# Side-chain swaps in a nanobody against cytochrome c

The target was cytochrome c from Gimesia, possibly a single domain of it: MAPVAAKNQKKIPAQEKVSQFMQAKLDSSKQVLEGMMTEDFQQIQKGAQKLIDMSNATQWQVVEGPVFAQQSAEFRSAAKELQDYAKKKNIDGVSLSYLHLTMTCIACHKQIKKTAVVMR

The starting nanobody, numbered sequentially along its chain: DVQLVESGGGLVHPGGSLRLSCAASGRTFKDLEVGWFRQAPGKDREFVAAIIEIIDRTFYADSVQGRFTISRDNDKNSVYLQMNSLKPEDTAVYYCAAAKSFDRDFSEETADYWGRGTQVTVSS

This is the structural model for those sequences.
């Protein structure tokens, strides 16, 4: 478990949690990439599952407006596709799905910049 | 709904250790942000530590960072607070709390479920 210092004596601010969710998604994406490079399909499946779980948990009003809901659904779809190819041990399918996943992340970040939401 | 029961409090010398437990019934901690708050006599309730398992993250107040460790046991549906190097200023009633939502503050005002508290006293 990666510890995060809470700077506020009374609470964990919502913005800090959003930042940590985004960092956790990055960590899981790195775990998938490592699995791809070592052909560790169990590691790929675990990383994909974490991405799916985190995507389902972040469907809240503050972050998930109608436009973000569509982008989140595309991200989940790519993560599920990635997991399915990993279960089949199909490294080519995993590689294409990982590219798809990465593109959905970039698309979401471009949209966040338009709404002036700052991510850490 | 969810009922939280704290245990493990007691009296300990400065520099000592205690482990608090928070057991949940009715719902698994997997779907919740779970943490600890404390309240010393005459003071406001303050945040101590929290865990969000789905993102593999723990959070600590500056005053306890490095001395306290929060952890989870999914089989027992429990969260633990290991308190080391205890100081007199750690004396308080410790409350387990949980929240259903991850996208708002985790605070006394926004936590959805609370335990009844367990007393920790650090004294010579």
């Amino acid at each position: 478990m990666a510890p995060v210092a809470a700077k506020n004596q009374k609470k964990i601010p919502a913005q800090e949690k959003v930042s940590q969710f985004m960092q956790a998604k990055l960590d899981s994406s790195k775990q998938v990439l490592e699995g791809m490079m070592t052909e560790d399909f169990q590691q790929i499946q675990k990383g994909a599952q974490k991405l799916i779980d985190m995507s389902n948990a972040t469907q809240w009003q503050v972050v998930e407006g109608p436009v973000f809901a569509q982008q989140s659904a595309e991200f989940r779809s790519a993560a599920k596709e990635l997991q399915d190819y990993a279960k089949k041990k199909n490294i080519d399918g995993v590689s294409l799905s990982y590219l798809h996943l990465t593109m959905t992340c970039i698309a979401c970040h471009k949209q966040i910049k338009k709404t002036a939401v700052v991510m850490r | 709904d969810v009922q939280l029961v704290e245990s493990g409090g007691g009296l300990v010398h400065p520099g000592g250790s205690l482990r608090l437990s928070c057991a949940a019934s009715g719902r698994t901690f997997k779907d919740l942000e779970v943490g600890w708050f404390r309240q010393a006599p005459g003071k406001d309730r303050e945040f101590v530590a929290a865990i969000i398992e789905i993102i593999d993250r723990t959070f600590y107040a500056d005053s306890v960072q490095g001395r306290f460790t929060i952890s989870r046991d999914n089989d027992k549906n429990s969260v633990y607070l290991q308190m080391n190097s205890l100081k007199p200023e750690d004396t308080a009633v410790y409350y387990c709390a949980a929240a259903k939502s991850f996208d708002r503050d985790f605070s006394e005002e926004t936590a959805d479920y609370w335990g009844r508290g367990t007393q920790v006293t650090v004294s010579s």

Every structure and binding effect described here was computed, and none was measured.

## p.Ala50Leu and p.Phe102Tyr

We begin with p.Ala50Leu in CDR2 and p.Phe102Tyr in CDR3, which together were expected to help binding. Ala50 had only grazed the target's Ile12, whereas the longer leucine packed against it. Tyr102 kept phenylalanine's contacts with target Phe21 and Ala57, lost Trp60, and gained a hydrogen bond from its backbone to Lys17. Neither swap could take the credit alone, and both went into the best design so far.

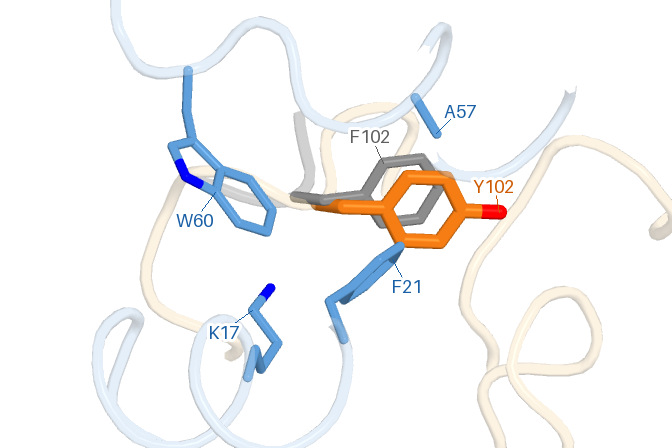
The p.Phe102Tyr swap near target Lys17, Phe21, Ala57 and Trp60, with the old side chain gray, the new one orange and target residues blue. Here and below, any dashes link polar atoms that lie close in one sampled model; the text follows the consensus of the predictions, so the two can differ.

## p.Tyr102Leu

With p.Tyr102Leu, no real change in binding was expected. Leucine gave up the hydrogen bond to target Lys17 and the contact with Ala57, but packed against Lys17, Phe21, Gln59 and Trp60 and bonded backbone to backbone with Gln59. Gains and losses perhaps cancelled, and tyrosine stayed.

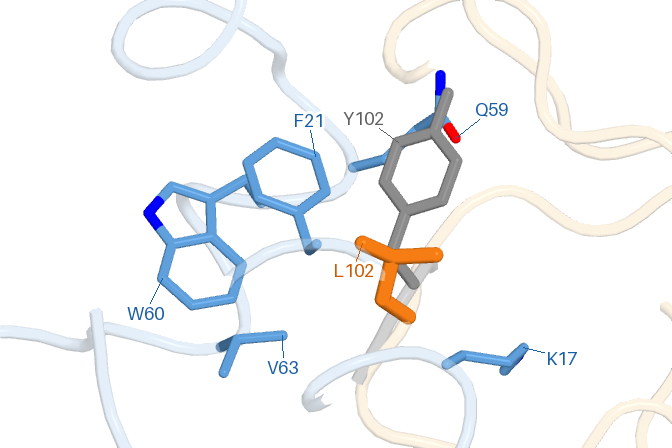
The p.Tyr102Leu swap, old binder overlaid on the new pose, near target Lys17, Phe21, Gln59 and Trp60.

## p.Asp105Ile

The CDR3 swap p.Asp105Ile was expected to hurt badly. Aspartate had formed a salt bridge with target Lys11 and a hydrogen bond to the backbone of Ala14. Isoleucine's hydrocarbon side chain can do neither, which may explain why the binder could no longer be placed reliably.

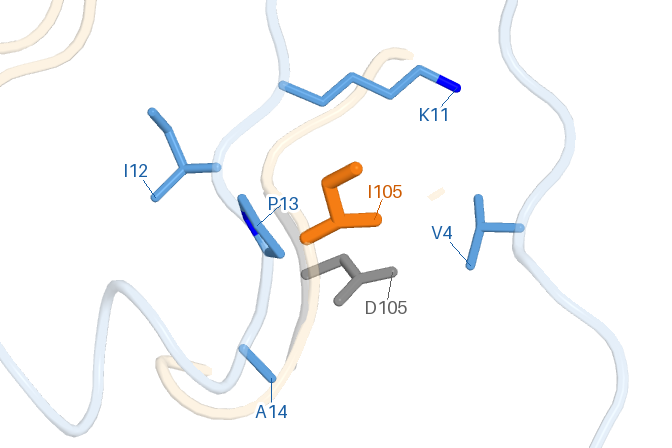
The p.Asp105Ile swap near target Lys11, Ile12, Pro13 and Ala14.

## p.Arg57Ser and p.Tyr102Arg

Combining p.Arg57Ser with p.Tyr102Arg was expected to hurt. In CDR2, Arg57 had hydrogen-bonded to target Gln20, lain against Ala24 and formed a salt bridge with Asp27; the short serine merely brushed Gln20. Arg102 kept the backbone bond to target Lys17 but lost tyrosine's packing on Phe21 and Ala57. Either loss could have been responsible.

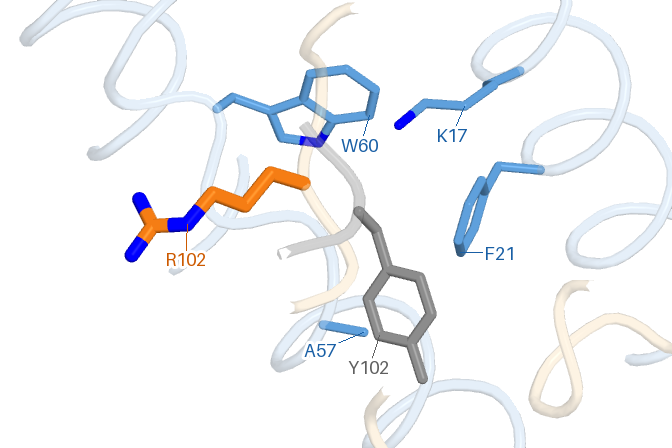
The p.Tyr102Arg swap near target Lys17, Phe21, Ala57 and Trp60.

## p.Arg104Lys

Binding was expected to hold steady after p.Arg104Lys. This CDR3 residue bonded to target Lys17 through its backbone, and lysine preserved both that bond and the positive charge. Arginine was retained.

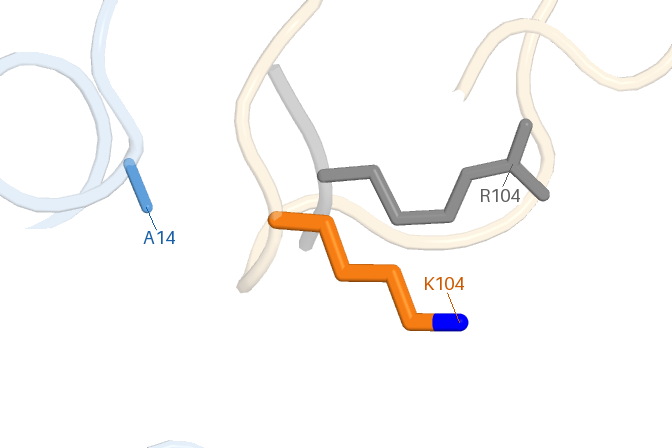
The p.Arg104Lys swap beside target Ala14.

## p.Ile52Ala

Trimming CDR2 with p.Ile52Ala was expected to hurt. Isoleucine had rested against target Lys17 and Phe21, while alanine made no lasting contact. The binder's Leu50 and Ile54 also lost their packing on target Ile12 and Phe21, respectively, suggesting that the bulk at position 52 supported its neighbors.

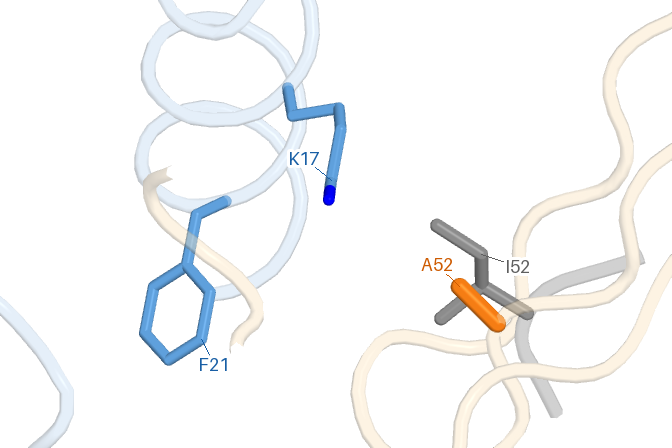
The p.Ile52Ala swap near target Lys17 and Phe21.

## p.Asp103Leu and p.Asp105Glu

The CDR3 pair p.Asp103Leu and p.Asp105Glu was expected neither to help nor to hurt. Position 103 exchanged its contact with target Trp60 for Val18, Phe21 and Thr58, a largely nonpolar patch suited to leucine. Glu105 kept the salt bridge to target Lys11 but lost the bond to Ala14. Neither swap was adopted.

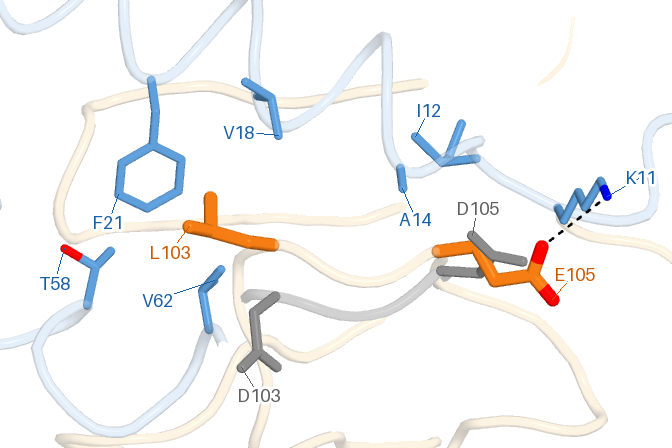
The p.Asp103Leu and p.Asp105Glu swaps near target Lys11, Ala14, Val18, Phe21 and Thr58.

## p.Ile55Pro

In CDR2, p.Ile55Pro was expected to help. Proline kept isoleucine's packing against target Phe21, Ala24 and Met54, and traded Gln20 for Trp60. Nearby, the binder's Ile52 shifted from target Phe21 to Trp60, and Leu50 from Ile12 to Lys17. Proline restricts the backbone and sits well against aromatic rings, so it may have settled the loop into this hydrophobic patch. It joined Leu50 and Tyr102 in the best design so far.

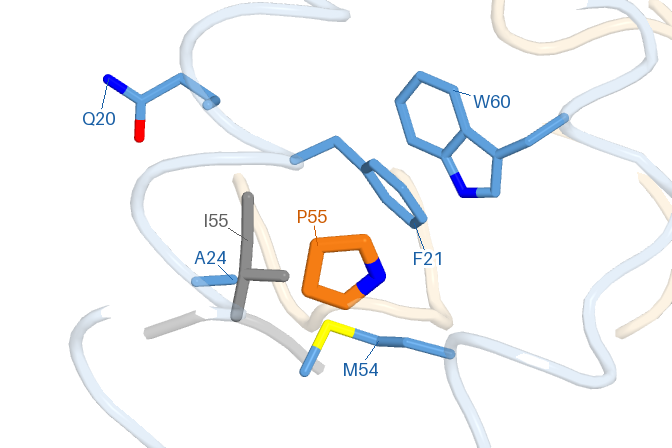
The p.Ile55Pro swap near target Gln20, Phe21, Ala24, Met54 and Trp60.

## p.Tyr102Leu with Pro55 in place

On this new background, p.Tyr102Leu was expected to hurt. Tyr102 now packed against target Gln59 and Trp60, with its backbone bonded to Lys17 and Gln59. Leucine did all the same things, so the contacts did not explain the drop. Notice, though, that this same swap had looked neutral before proline arrived.

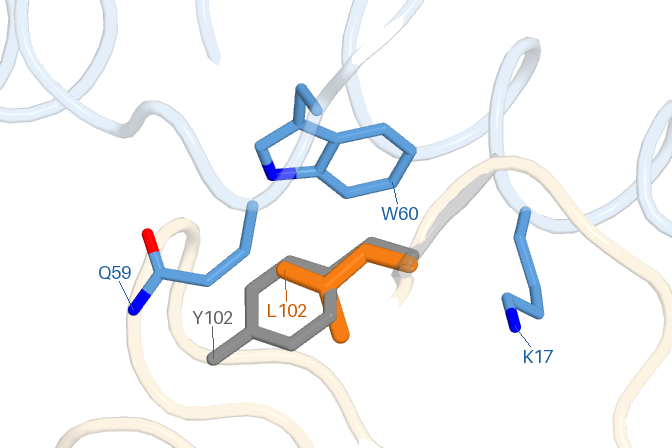
The p.Tyr102Leu swap near target Lys17, Gln59 and Trp60.

## p.Leu50Arg and p.Lys100Leu

Together, p.Leu50Arg and p.Lys100Leu were expected to hurt severely, and no dependable binding pose emerged. Leu50 had packed against target Lys17, while Lys100 in CDR3 had only skimmed Gln59 and Gln61. Putting arginine beside a target lysine might have caused repulsion, but the swaps were not tested separately.

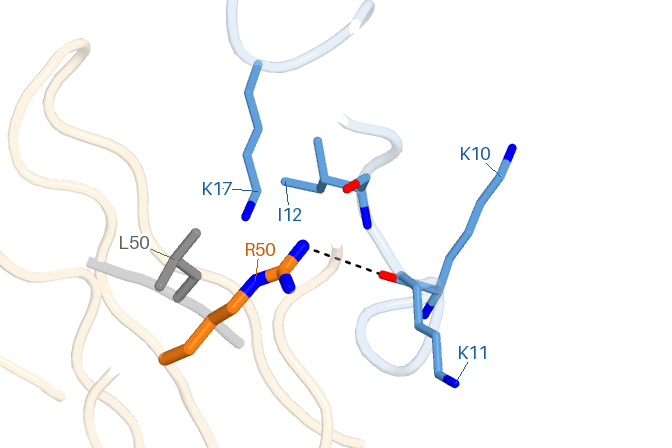
The p.Leu50Arg swap near target Lys10, Lys11, Ile12 and Lys17.

## p.Ser101Pro and p.Phe106Leu

Two CDR3 swaps, p.Ser101Pro and p.Phe106Leu, were expected to hurt a great deal. Ser101 had touched target Gln61, and Phe106 had bonded backbone to backbone with Ile12. Afterward, the binder's position was too uncertain to read contacts from. Proline's rigidity or the missing aromatic ring could have distorted the loop.

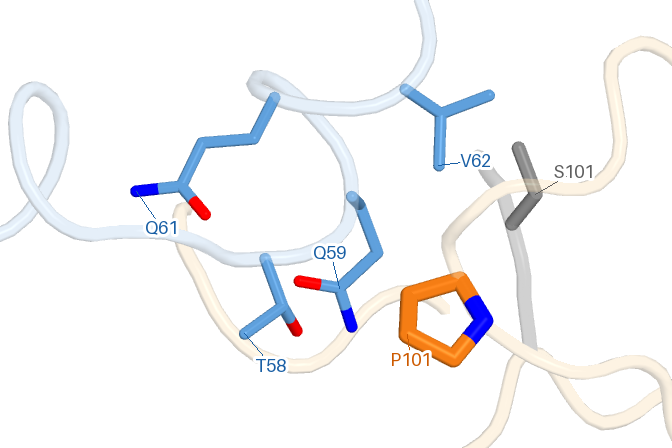
The p.Ser101Pro swap near target Thr58, Gln59, Gln61 and Val62.

## p.Tyr102Trp and p.Arg104Gly

For p.Tyr102Trp with p.Arg104Gly, the expectation was that binding would be badly hurt. Both positions kept their backbone bonds to target Lys17. Tryptophan still packed on target Gln59 and Trp60 but lost the backbone bond to Gln59, and the binder's Ile52 came away from Trp60. The larger ring may have crowded the site, or glycine may have loosened CDR3.

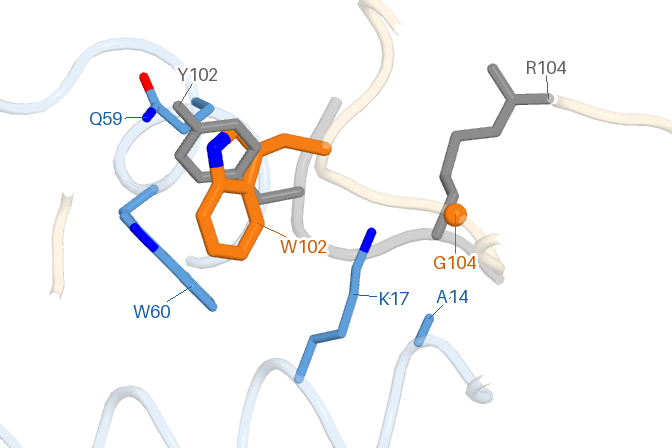
The p.Tyr102Trp and p.Arg104Gly swaps near target Ala14, Lys17, Gln59 and Trp60.

## p.Asp31Leu and p.Tyr102Ile

Pairing p.Asp31Leu in CDR1 with p.Tyr102Ile was expected to hurt heavily. Position 31 hardly met the target either way. Ile102 packed on target Phe21, Gln59 and Trp60, but lost the backbone bonds to Lys17 and Gln59, and the binder's Ile54 lost its own to Trp60. Isoleucine branches close to the backbone and may have disturbed those bonds, although Leu31 could have contributed.

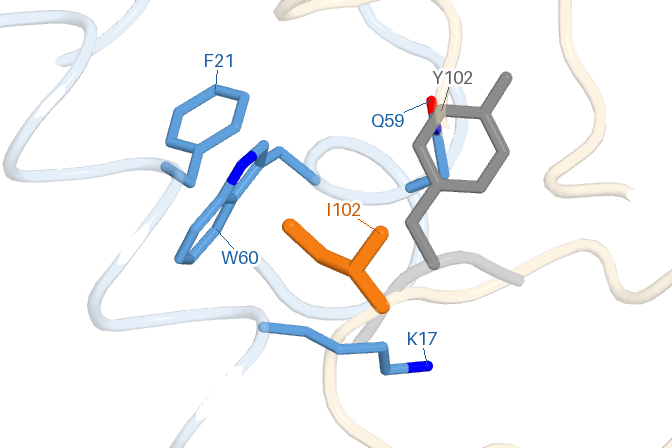
The p.Tyr102Ile swap near target Lys17, Phe21, Gln59 and Trp60.

## p.Lys30Arg

The CDR1 swap p.Lys30Arg was expected to make little difference. Both side chains were positive and only glanced off target Gln59, so there was probably little to gain or lose. Lysine stayed.

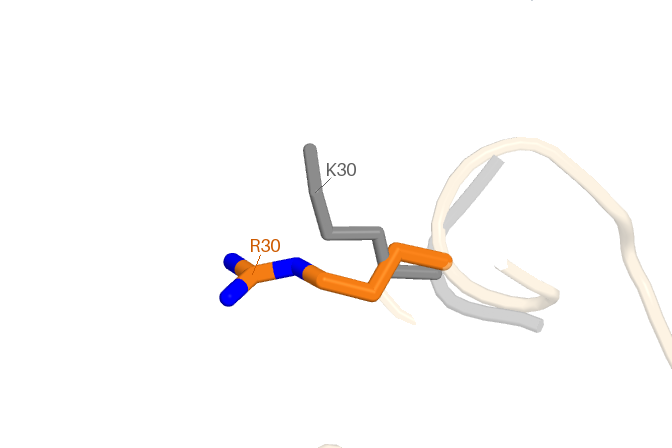
The p.Lys30Arg swap, with no target residue close enough to draw.

## p.Asp105Glu

On its own, p.Asp105Glu left predicted binding about where it was. The longer glutamate lost the bond to target Ala14 and touched Pro13, but held the salt bridge with Lys11. Given the earlier isoleucine result, charge seemed to matter more here than length. Aspartate remained.

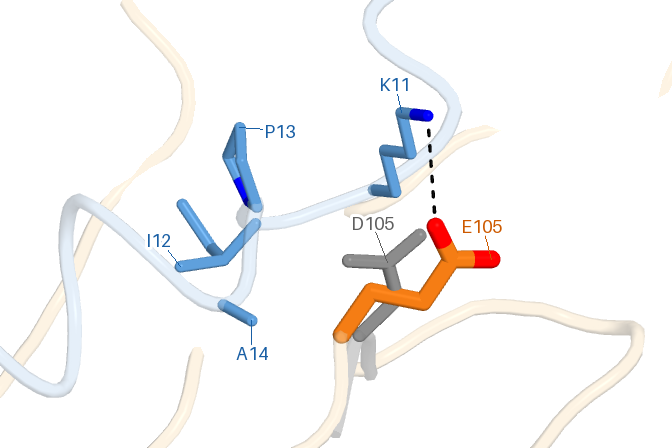
The p.Asp105Glu swap near target Lys11, Ile12, Pro13 and Ala14.

## The best design overall

The best design carried p.Ala50Leu, p.Ile55Pro and p.Phe102Tyr. It was expected to bind better than the starting nanobody, with moderate confidence in its modelled interface.

Its sequence was: DVQLVESGGGLVHPGGSLRLSCAASGRTFKDLEVGWFRQAPGKDREFVALIIEIPDRTFYADSVQGRFTISRDNDKNSVYLQMNSLKPEDTAVYYCAAAKSYDRDFSEETADYWGRGTQVTVSS

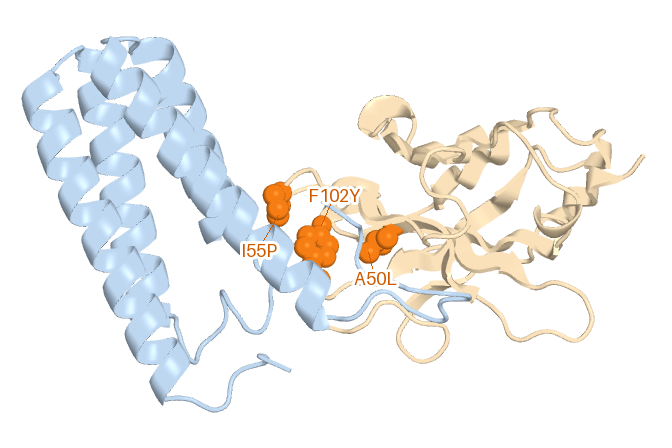
The whole final complex, with the target pale blue, the binder pale orange and side chains changed from the start as orange spheres.

## What the predictions favored

So what did this target want? Around its Phe21, Ala24, Met54, Trp60 and the stem of Lys17, the predictions favored nonpolar packing from CDR2: proline at 55, isoleucine over alanine at 52, and leucine at 50, though leucine was never tested alone.

In CDR3, they favored tyrosine at 102 and an acid at 105 facing target Lys11. Backbone bonds from binder positions 102, 104 and 106 reached target Lys17, Gln59 and Ile12, and lysine served as well as arginine at 104.

The best model also paired the binder's Arg57 with target Asp27, Glu33 with Lys17, and Asp44 with Lys10, while its Phe47 and Phe59 packed on target Ile12. None of these was varied alone.

The predictions argued against a hydrophobic residue at binder position 105, a small one at 52, and leucine at 102 once Pro55 was present. Less certainly, because they came in pairs, they disfavored arginine at 50, serine at 57, proline at 101, glycine at 104, leucine at 31, 100 or 106, and arginine, tryptophan or isoleucine at 102.